# Reading the interface of a minibinder for a NifU domain protein

The target is the NIF system FeS cluster assembly NifU N-terminal domain-containing protein from unclassified Candidatus Rokubacteria.

Target sequence: MVYSTVIRDRFRHPRFRGRIVEPQAAFEDVNPLCGDRIRIECRIEHGTLSDARHHGDSCAICAASADVLLEIVVGRATEEAAAVLAAAVLERLEAKIRPTRMRCVTLPISVLRGALASLGGHPDEPVGEEAPPLRRRPDERLREEAPPPPGVPHVKAT

Starting binder: NAEIEAEREESRDFFLIRMEDIAEFTTEDIERSGLGATPEQIQAVIKKRQIDMLKQRLKRVQRYARRNPTLEAKVGIEVIKELLAALQ

Backbone model:
């Protein structure tokens, strides 16, 4: 498989991989069709996502998507971060992604939204290192929220 | 039915992605090392890493399925077992 330069770079040299000590929000999910797993941990300061880190075990597309997503959203208000659509991530990946592989892109978005959904209580309160996942969203809901790619190709993801 | 078959194909495609990633990046890492590994040695490392990935994913999806007994989880487990049988 031939990946774009961005996907290869982010997979080999992620900028946002890691953990946050005592995160205020965190969520983890698995794609049961393949076993990809992503966890996102967030630091929230006065309604702003001041830091976020990802870790897990996933394909290069999913790992690069998580890294690009966090680059887009760190420094933004939590409402803005929760609103990021797959189109913004896809643009940054500089690749066309097959429909059958789109869950590689949408899984990190779902996980980030799951983490931020916990903030309905006390936004600056730490979640704890091993807190259970918050309310899990079905993957089908994320497919409905992803923008349709224009002219989806039948070729491998790059 | 057709929906179940579509999910099985989606699952196989995801694993194809991971298996191709392992093959490509393992080859790159070994060639970059400069140790002169033969193609046979590289393929043996690739196969072991692919099997280890599938075994790890099987455990993960089985754990997921105990909390979330969905059709997708059942399909994922079945596909992983098929792939392991084909490689071993």
């Amino acid at each position: 498989m031939v990946y774009s330069t961005v996907i290869r770079d982010r997979f080999r040299h992620p900028r946002f991989r890691g953990r946050i000590v005592e995160p205020q929000a965190a969520f983890e999910d698995v794609n049961p069709l393949c076993g990809d797993r992503i966890r996102i941990e967030c630091r929230i300061e006065h309604g702003t996502l001041s830091d976020a880190r990802h870790h897990g075990d996933s394909c290069a597309i999913c790992a690069a998507s998580a890294d690009v997503l966090l680059e887009i959203v760190v420094g933004r208000a939590t409402e803005e971060a929760a609103a990021v659509l797959a189109a913004a991530v896809l643009e940054r990946l500089e690749a066309k992604i097959r429909p059958t592989r789109m869950r590689c892109v949408t899984l990190p978005i779902s996980v980030l939204r799951g983490a931020l959904a916990s903030l309905g209580g006390h936004p600056d309160e730490p979640v704890g290192e091993e807190a259970p996942p918050l309310r899990r969203r079905p993957d089908e809901r994320l497919r409905e929220e992803a923008p349709p790619p224009p002219g989806v190709p039948h070729v491998k993801a790059t | 039915n057709a929906e179940i078959e579509a999910e099985r194909e989606e699952s196989r495609d995801f694993f194809l992605i991971r298996m191709e990633d392992i093959a490509e990046f393992t080859t790159e890492d070994i060639e970059r090392s400069g140790l002169g590994a033969t193609p046979e040695q590289i393929q043996a490392v690739i196969k072991k890493r692919q099997i280890d990935m599938l075994k790890q994913r099987l455990k993960r999806v089985q754990r997921y399925a105990r909390r979330n007994p969905t059709l997708e989880a059942k399909v994922g487990i079945e596909v992983i077992k098929e792939l392991l049988a084909a490689l071993q």

All structures and binding effects described here are computed predictions, not measurements.

## The target's L33 loop and nearby charges

Problem: What does E7->Y + Q56->R do to the starting binder?

Solution: The mutant is predicted to bind better and becomes the parent. Binder E7 only grazes target L33, whereas tyrosine rests against it. Binder Q56 hardly reaches target D57, whereas arginine forms a salt bridge with it. Both pairings make chemical sense, but they arrive together, so neither can claim the gain alone.

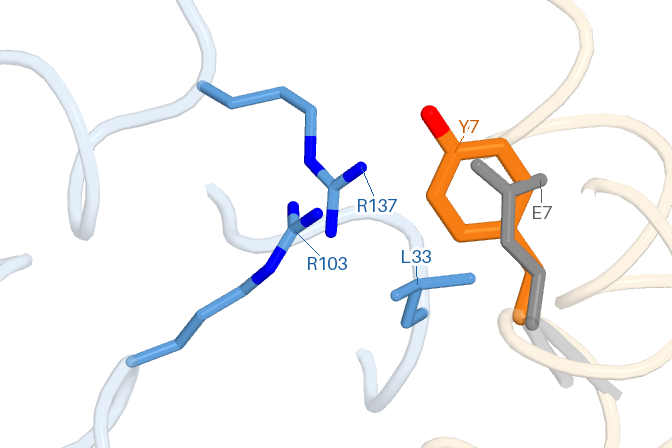
E7->Y near target L33 and R103, with the old side chain gray, the new one orange and target residues blue. Each close-up shows one of several predicted models, with close polar atoms joined by dashes; the text goes by what most predictions agree on, which may be fewer bonds.

Problem: How does the parent respond to E10->K + E28->D?

Solution: Predicted binding is worse, so the parent stays. Binder K10 still touches target L33 but loses glutamate's contact with target T100 and its salt bridge to R103, which plausibly repels lysine. The shorter binder D28 pairs with target R12 but no longer with R8. Binder D13 also loses its bridge to target R101.

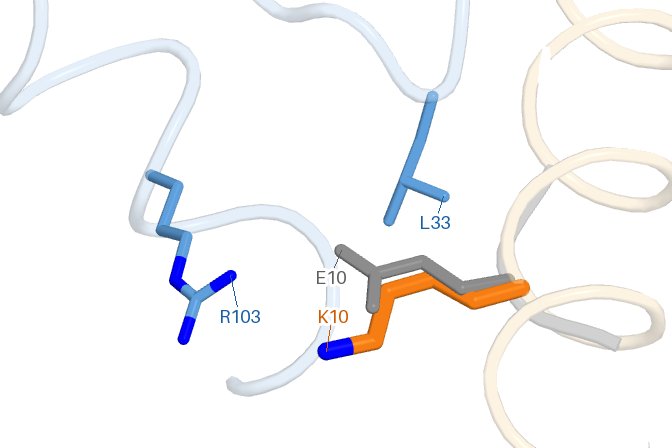
E10->K beside target L33 and R103, with the old binder laid onto the new pose.

Problem: What follows from R60->Q + Y64->P in binder helix 2?

Solution: The pair is predicted to impair binding and is dropped. Binder Q60 keeps the hydrogen bond to the target's G35 backbone and adds one to R37, but lacks arginine's salt bridge to target D57. Binder P64 retains target V30 while losing P32. Proline may also distort the helix.

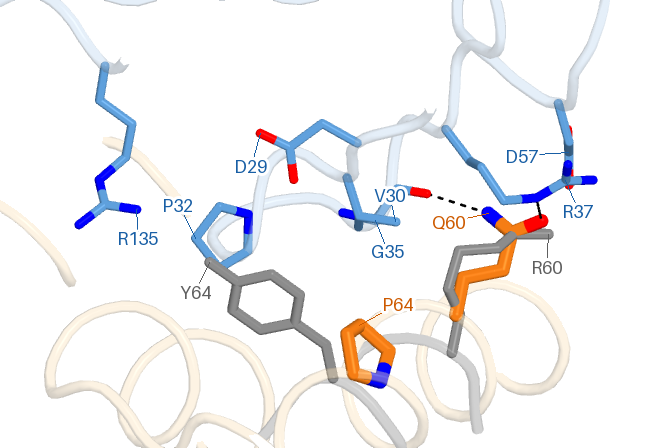
R60->Q + Y64->P with target V30, P32, G35, R37 and D57.

## The target's N-terminal patch and P32

Problem: What happens with the conservative pair E24->D + F25->Y?

Solution: Predicted binding is about the same, and the parent is kept. Shortening binder E24 removes its salt bridge to target R8. Binder Y25 stays against target F11 and R12 but gives up phenylalanine's contacts with Y3 and R8. This patch seems to tolerate some loss of contact.

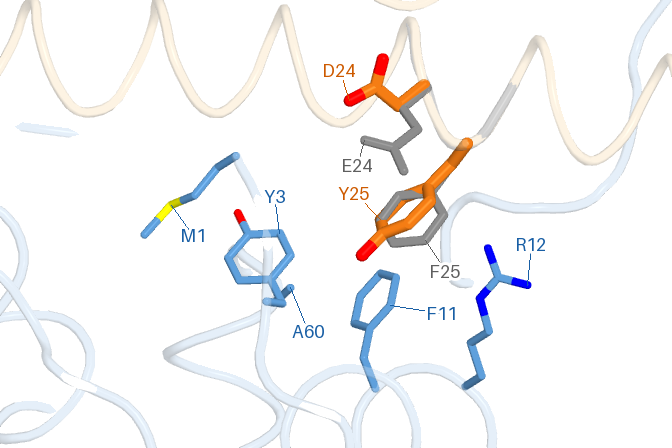
E24->D + F25->Y near target M1, Y3, F11 and R12, with the old binder overlaid on the new pose.

Problem: How does Y7->N + E72->W fare?

Solution: It is predicted to bind far worse and is set aside. Binder N7 scarcely reaches target L33, where tyrosine sits in the parent. Binder W72 lies against target P32, L33 and R103, but glutamate's salt bridge to R103 is gone and the pose shifts. Added bulk apparently cannot make up for the lost interactions.

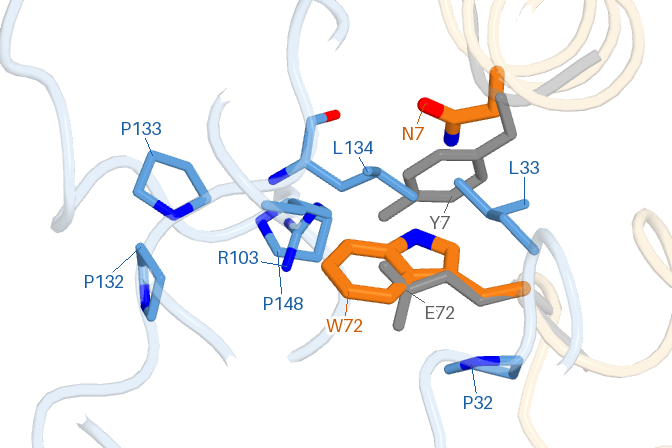
Y7->N + E72->W near target P32, L33 and R103, with the old binder overlaid on the new pose.

Problem: What comes of introducing leucines through E24->L + G76->L?

Solution: The substitutions are predicted to impair binding severely, so the parent stands. Binder L24 trades the salt bridge with target R8 for contact with Y3. Binder L76 presses on target L33, which glycine only skims. The pose shifts, and binder D13 loses its bonds to target T100 and R101. Crowding at position 76 is a plausible cause, though it is not isolated.

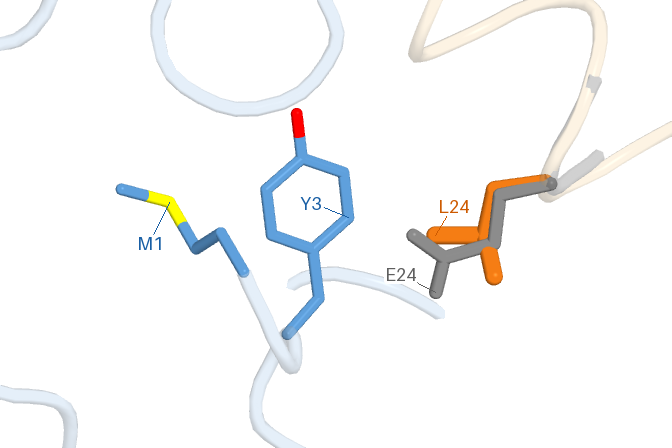
E24->L beside target M1 and Y3, with the old binder overlaid on the new pose.

Problem: Which way does R63->L + A73->I move predicted binding?

Solution: The mutant is predicted to bind worse and is not kept. Binder position 63 has no lasting target contact with either side chain. Binder I73 settles against target P32, which alanine hardly meets, but binder V61 and Y64 lose that same proline. The new contact may displace more useful ones.

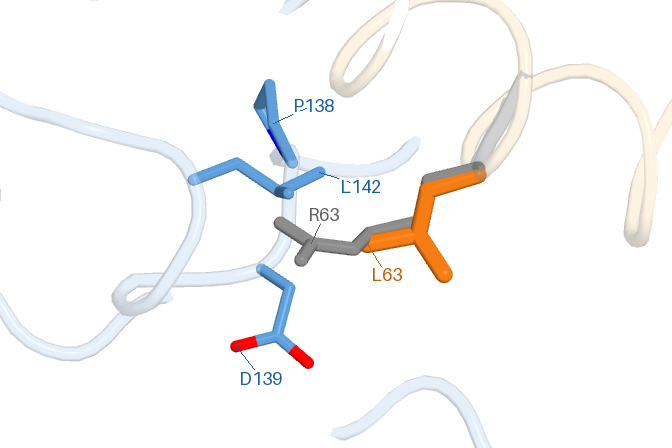
R63->L with target P138, D139 and L142, the old binder overlaid on the new pose.

Problem: What is the effect of R18->L + G76->Q?

Solution: Predicted binding is far worse, and the parent remains. Binder L18 touches target C59, as arginine does. Binder Q76 gains hydrogen bonds to the target backbone at P32 and L33, yet the pose shifts, breaking binder E10's bridge to target R103 and binder S11's hydrogen bond to target L33. Both replacements of G76 accompany a shift and a large loss, suggesting little room there.

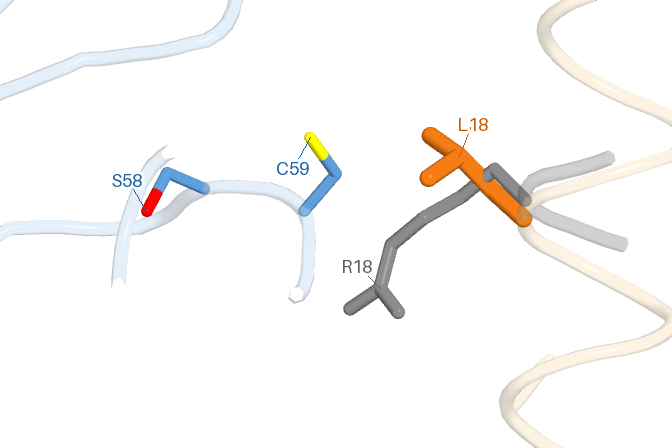
R18->L beside target S58 and C59.

## The surface around target T100 and C34

Problem: How does E10->D + R63->T compare with the parent?

Solution: It is predicted to bind worse and is dropped. Binder D10 keeps the negative charge but loses the bridge to target R103 and only brushes L33 and T100, so reach seems to matter too. Binder T63, like arginine, makes no stable target contact. Still, both mutants that replace R63 do worse, so a contribution from it cannot be excluded.

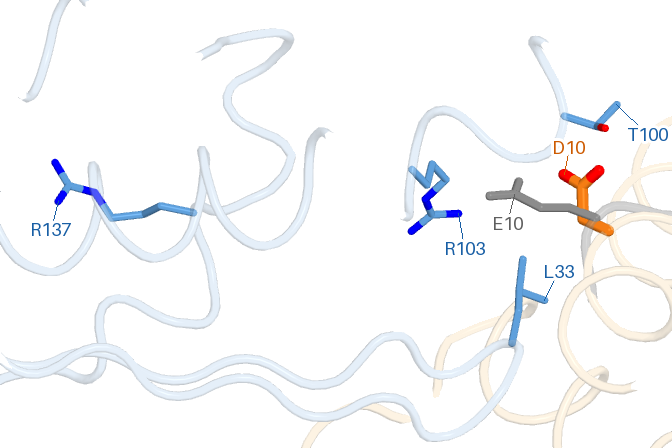
E10->D with target L33, T100 and R103.

Problem: What happens when F14->N + F15->L replaces neighboring aromatic rings?

Solution: The pair is predicted to improve binding, and this mutant becomes the parent. Both binder positions still touch target C34. Binder N14 gives up target C104 but forms hydrogen bonds to the target's R101 and T100 backbone. The pose shifts, with binder I17 gaining target M1 and binder D13 losing its bridge to target R101. A small amide may suit these polar groups better than a ring, although L15 could also contribute.

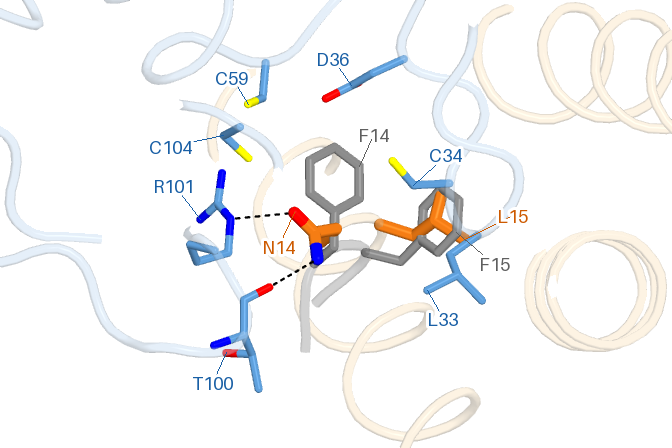
F14->N + F15->L among target C34, T100, R101 and C104.

## The target's N-terminal region and its aspartates

Problem: What does F25->S + R57->P do to this parent?

Solution: Predicted binding hardly changes, and the parent is retained. Binder S25 loses the ring's contacts with target Y3, R8, F11 and R12. Binder P57 touches only target G35, without arginine's hydrogen bond to C34 or bridges to D36 and D57. Binder R18 now pairs with those aspartates, which may compensate in part, but the contacts do not fully explain the tolerance.

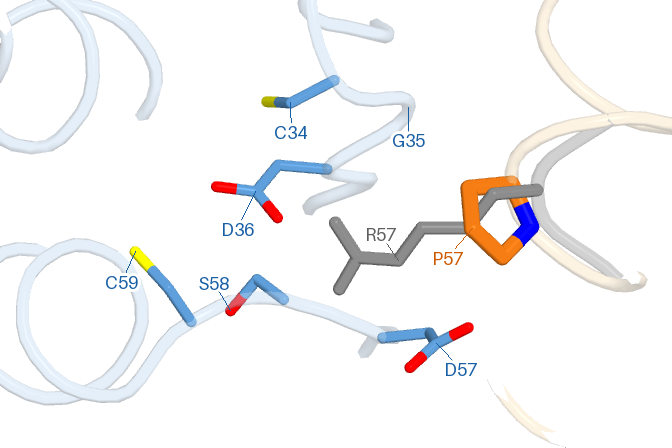
R57->P near target C34, G35, D36 and D57.

Problem: Where does E24->I + K47->R leave the design?

Solution: It is predicted to bind about as well as the parent, which stays. Binder I24 exchanges the bridge to target R8 for contact with M1, while binder position 47 has no consistent target partner before or after. With aspartate and isoleucine both tolerated at 24, G76->L looks the likelier cause of the loss with E24->L + G76->L.

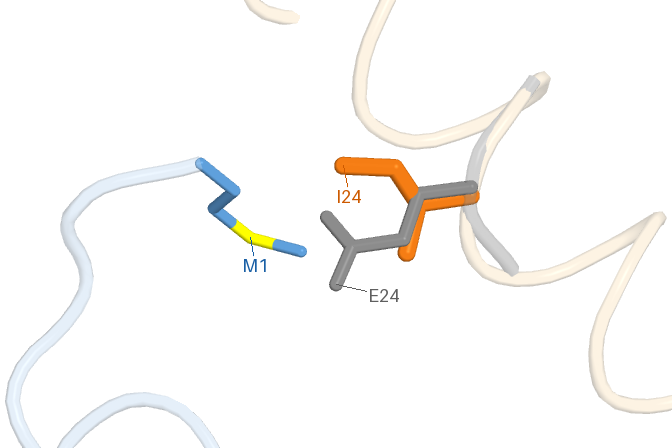
E24->I beside target M1, with the old binder overlaid on the new pose.

Problem: What results from I17->V + E20->R?

Solution: Predicted binding is essentially unchanged, and neither substitution is carried forward. The smaller binder V17 keeps target R101 but lets go of M1. Binder R20 leans on that methionine, which glutamate only grazes, so the changes may offset each other.

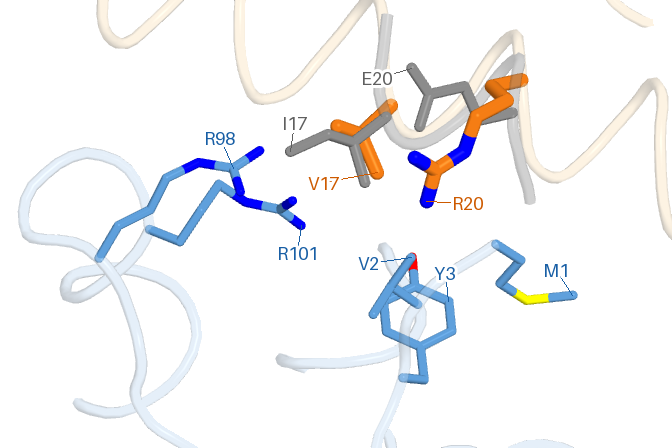
I17->V + E20->R with target M1, R98 and R101.

## From target L33 to R12

Problem: How does the binder respond to Y7->I + E72->K?

Solution: The pair is predicted to impair binding and is set aside. Binder I7 makes only glancing contact with target L33. Binder K72 keeps that leucine but loses the bridge to target R103, and binder E10 no longer nestles against target T100 and R103. Charge repulsion is plausible, but both mutants that replace E72 also replace Y7, so their effects cannot be separated.

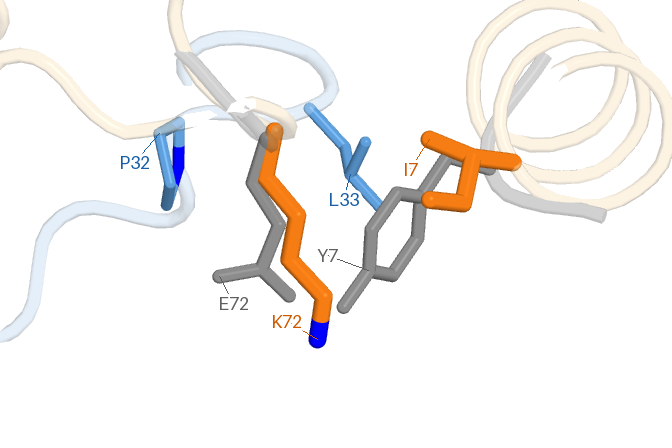
Y7->I + E72->K near target P32 and L33, with the old binder overlaid on the new pose.

Problem: What should we expect from S11->L + N14->E?

Solution: The mutant is predicted to bind far worse, leaving the parent in place. No reliable pose emerges, so its contacts are unknown. In the parent, binder S11 hydrogen-bonds to the target's L33 backbone, and binder N14 to target T100 and R101. Neither new side chain normally donates a hydrogen bond, and both are larger, so either could disturb this fit.

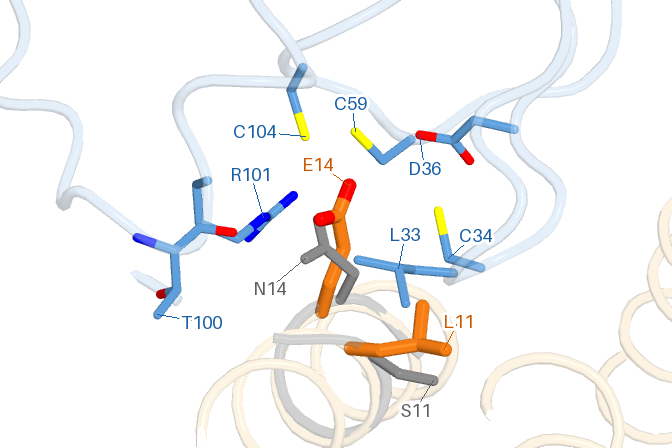
S11->L + N14->E laid onto the parent's pose, near target L33, C34, T100 and R101.

Problem: How does D29->Y + I80->L fare?

Solution: Predicted binding stays about level, and the parent is kept. Binder Y29 loses aspartate's bridge to target R12 and merely brushes target G151. Binder L80 lacks isoleucine's faint contact with target C34, and binder F25 slips off target R8 and R12. These contacts appear dispensable here.

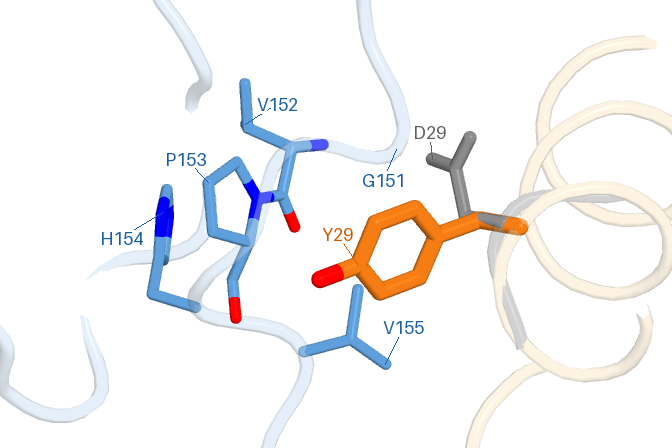
D29->Y near target G151, V152 and P153, with the old binder overlaid on the new pose.

## The whole interface

The best design carries E7->Y + F14->N + F15->L + Q56->R. It is predicted to bind far better than the start, with a confidently modelled interface.

Final binder: NAEIEAYREESRDNLLIRMEDIAEFTTEDIERSGLGATPEQIQAVIKKRQIDMLKRRLKRVQRYARRNPTLEAKVGIEVIKELLAALQ

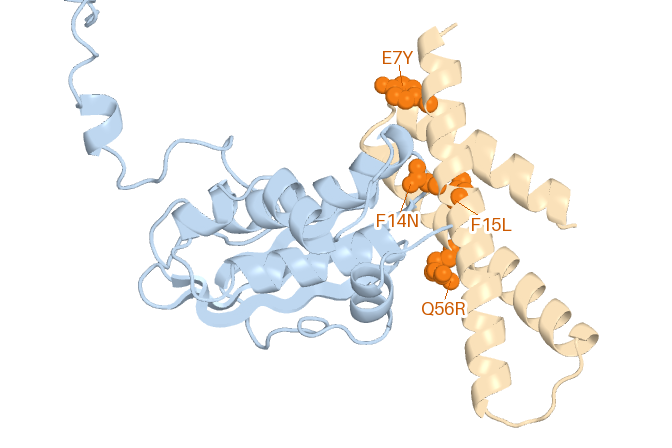
The final complex, with the target pale blue, the binder pale orange and side chains that differ from the start as orange spheres.

The predictions favor a close fit around the target's P32, L33 and C34, though paired substitutions make each residue's role an inference. On the binder, that means an aromatic ring at 7, small hydrogen-bonding side chains at 11 and 14, leucine at 15 and glycine at 76, with V61 and Y64 covering target P32.

They also favor complementary charges beside this loop: binder glutamates at 10 and 72 facing target R103, and binder arginines at 56 and 60 facing target D57. Binder positions 24, 25 and 29, toward target R8 and R12, are more forgiving, as is 57 when binder R18 takes over its salt bridges.

The binder changes they disfavor are added bulk at 76, a shorter or positive side chain at 10, losing the ring at 7 together with the acid at 72, enlarging 11 and 14 together, and pairing a neutral 60 with proline at 64. A new contact at 73 or 76 is not expected to help if it dislodges the residues already holding the target's loop.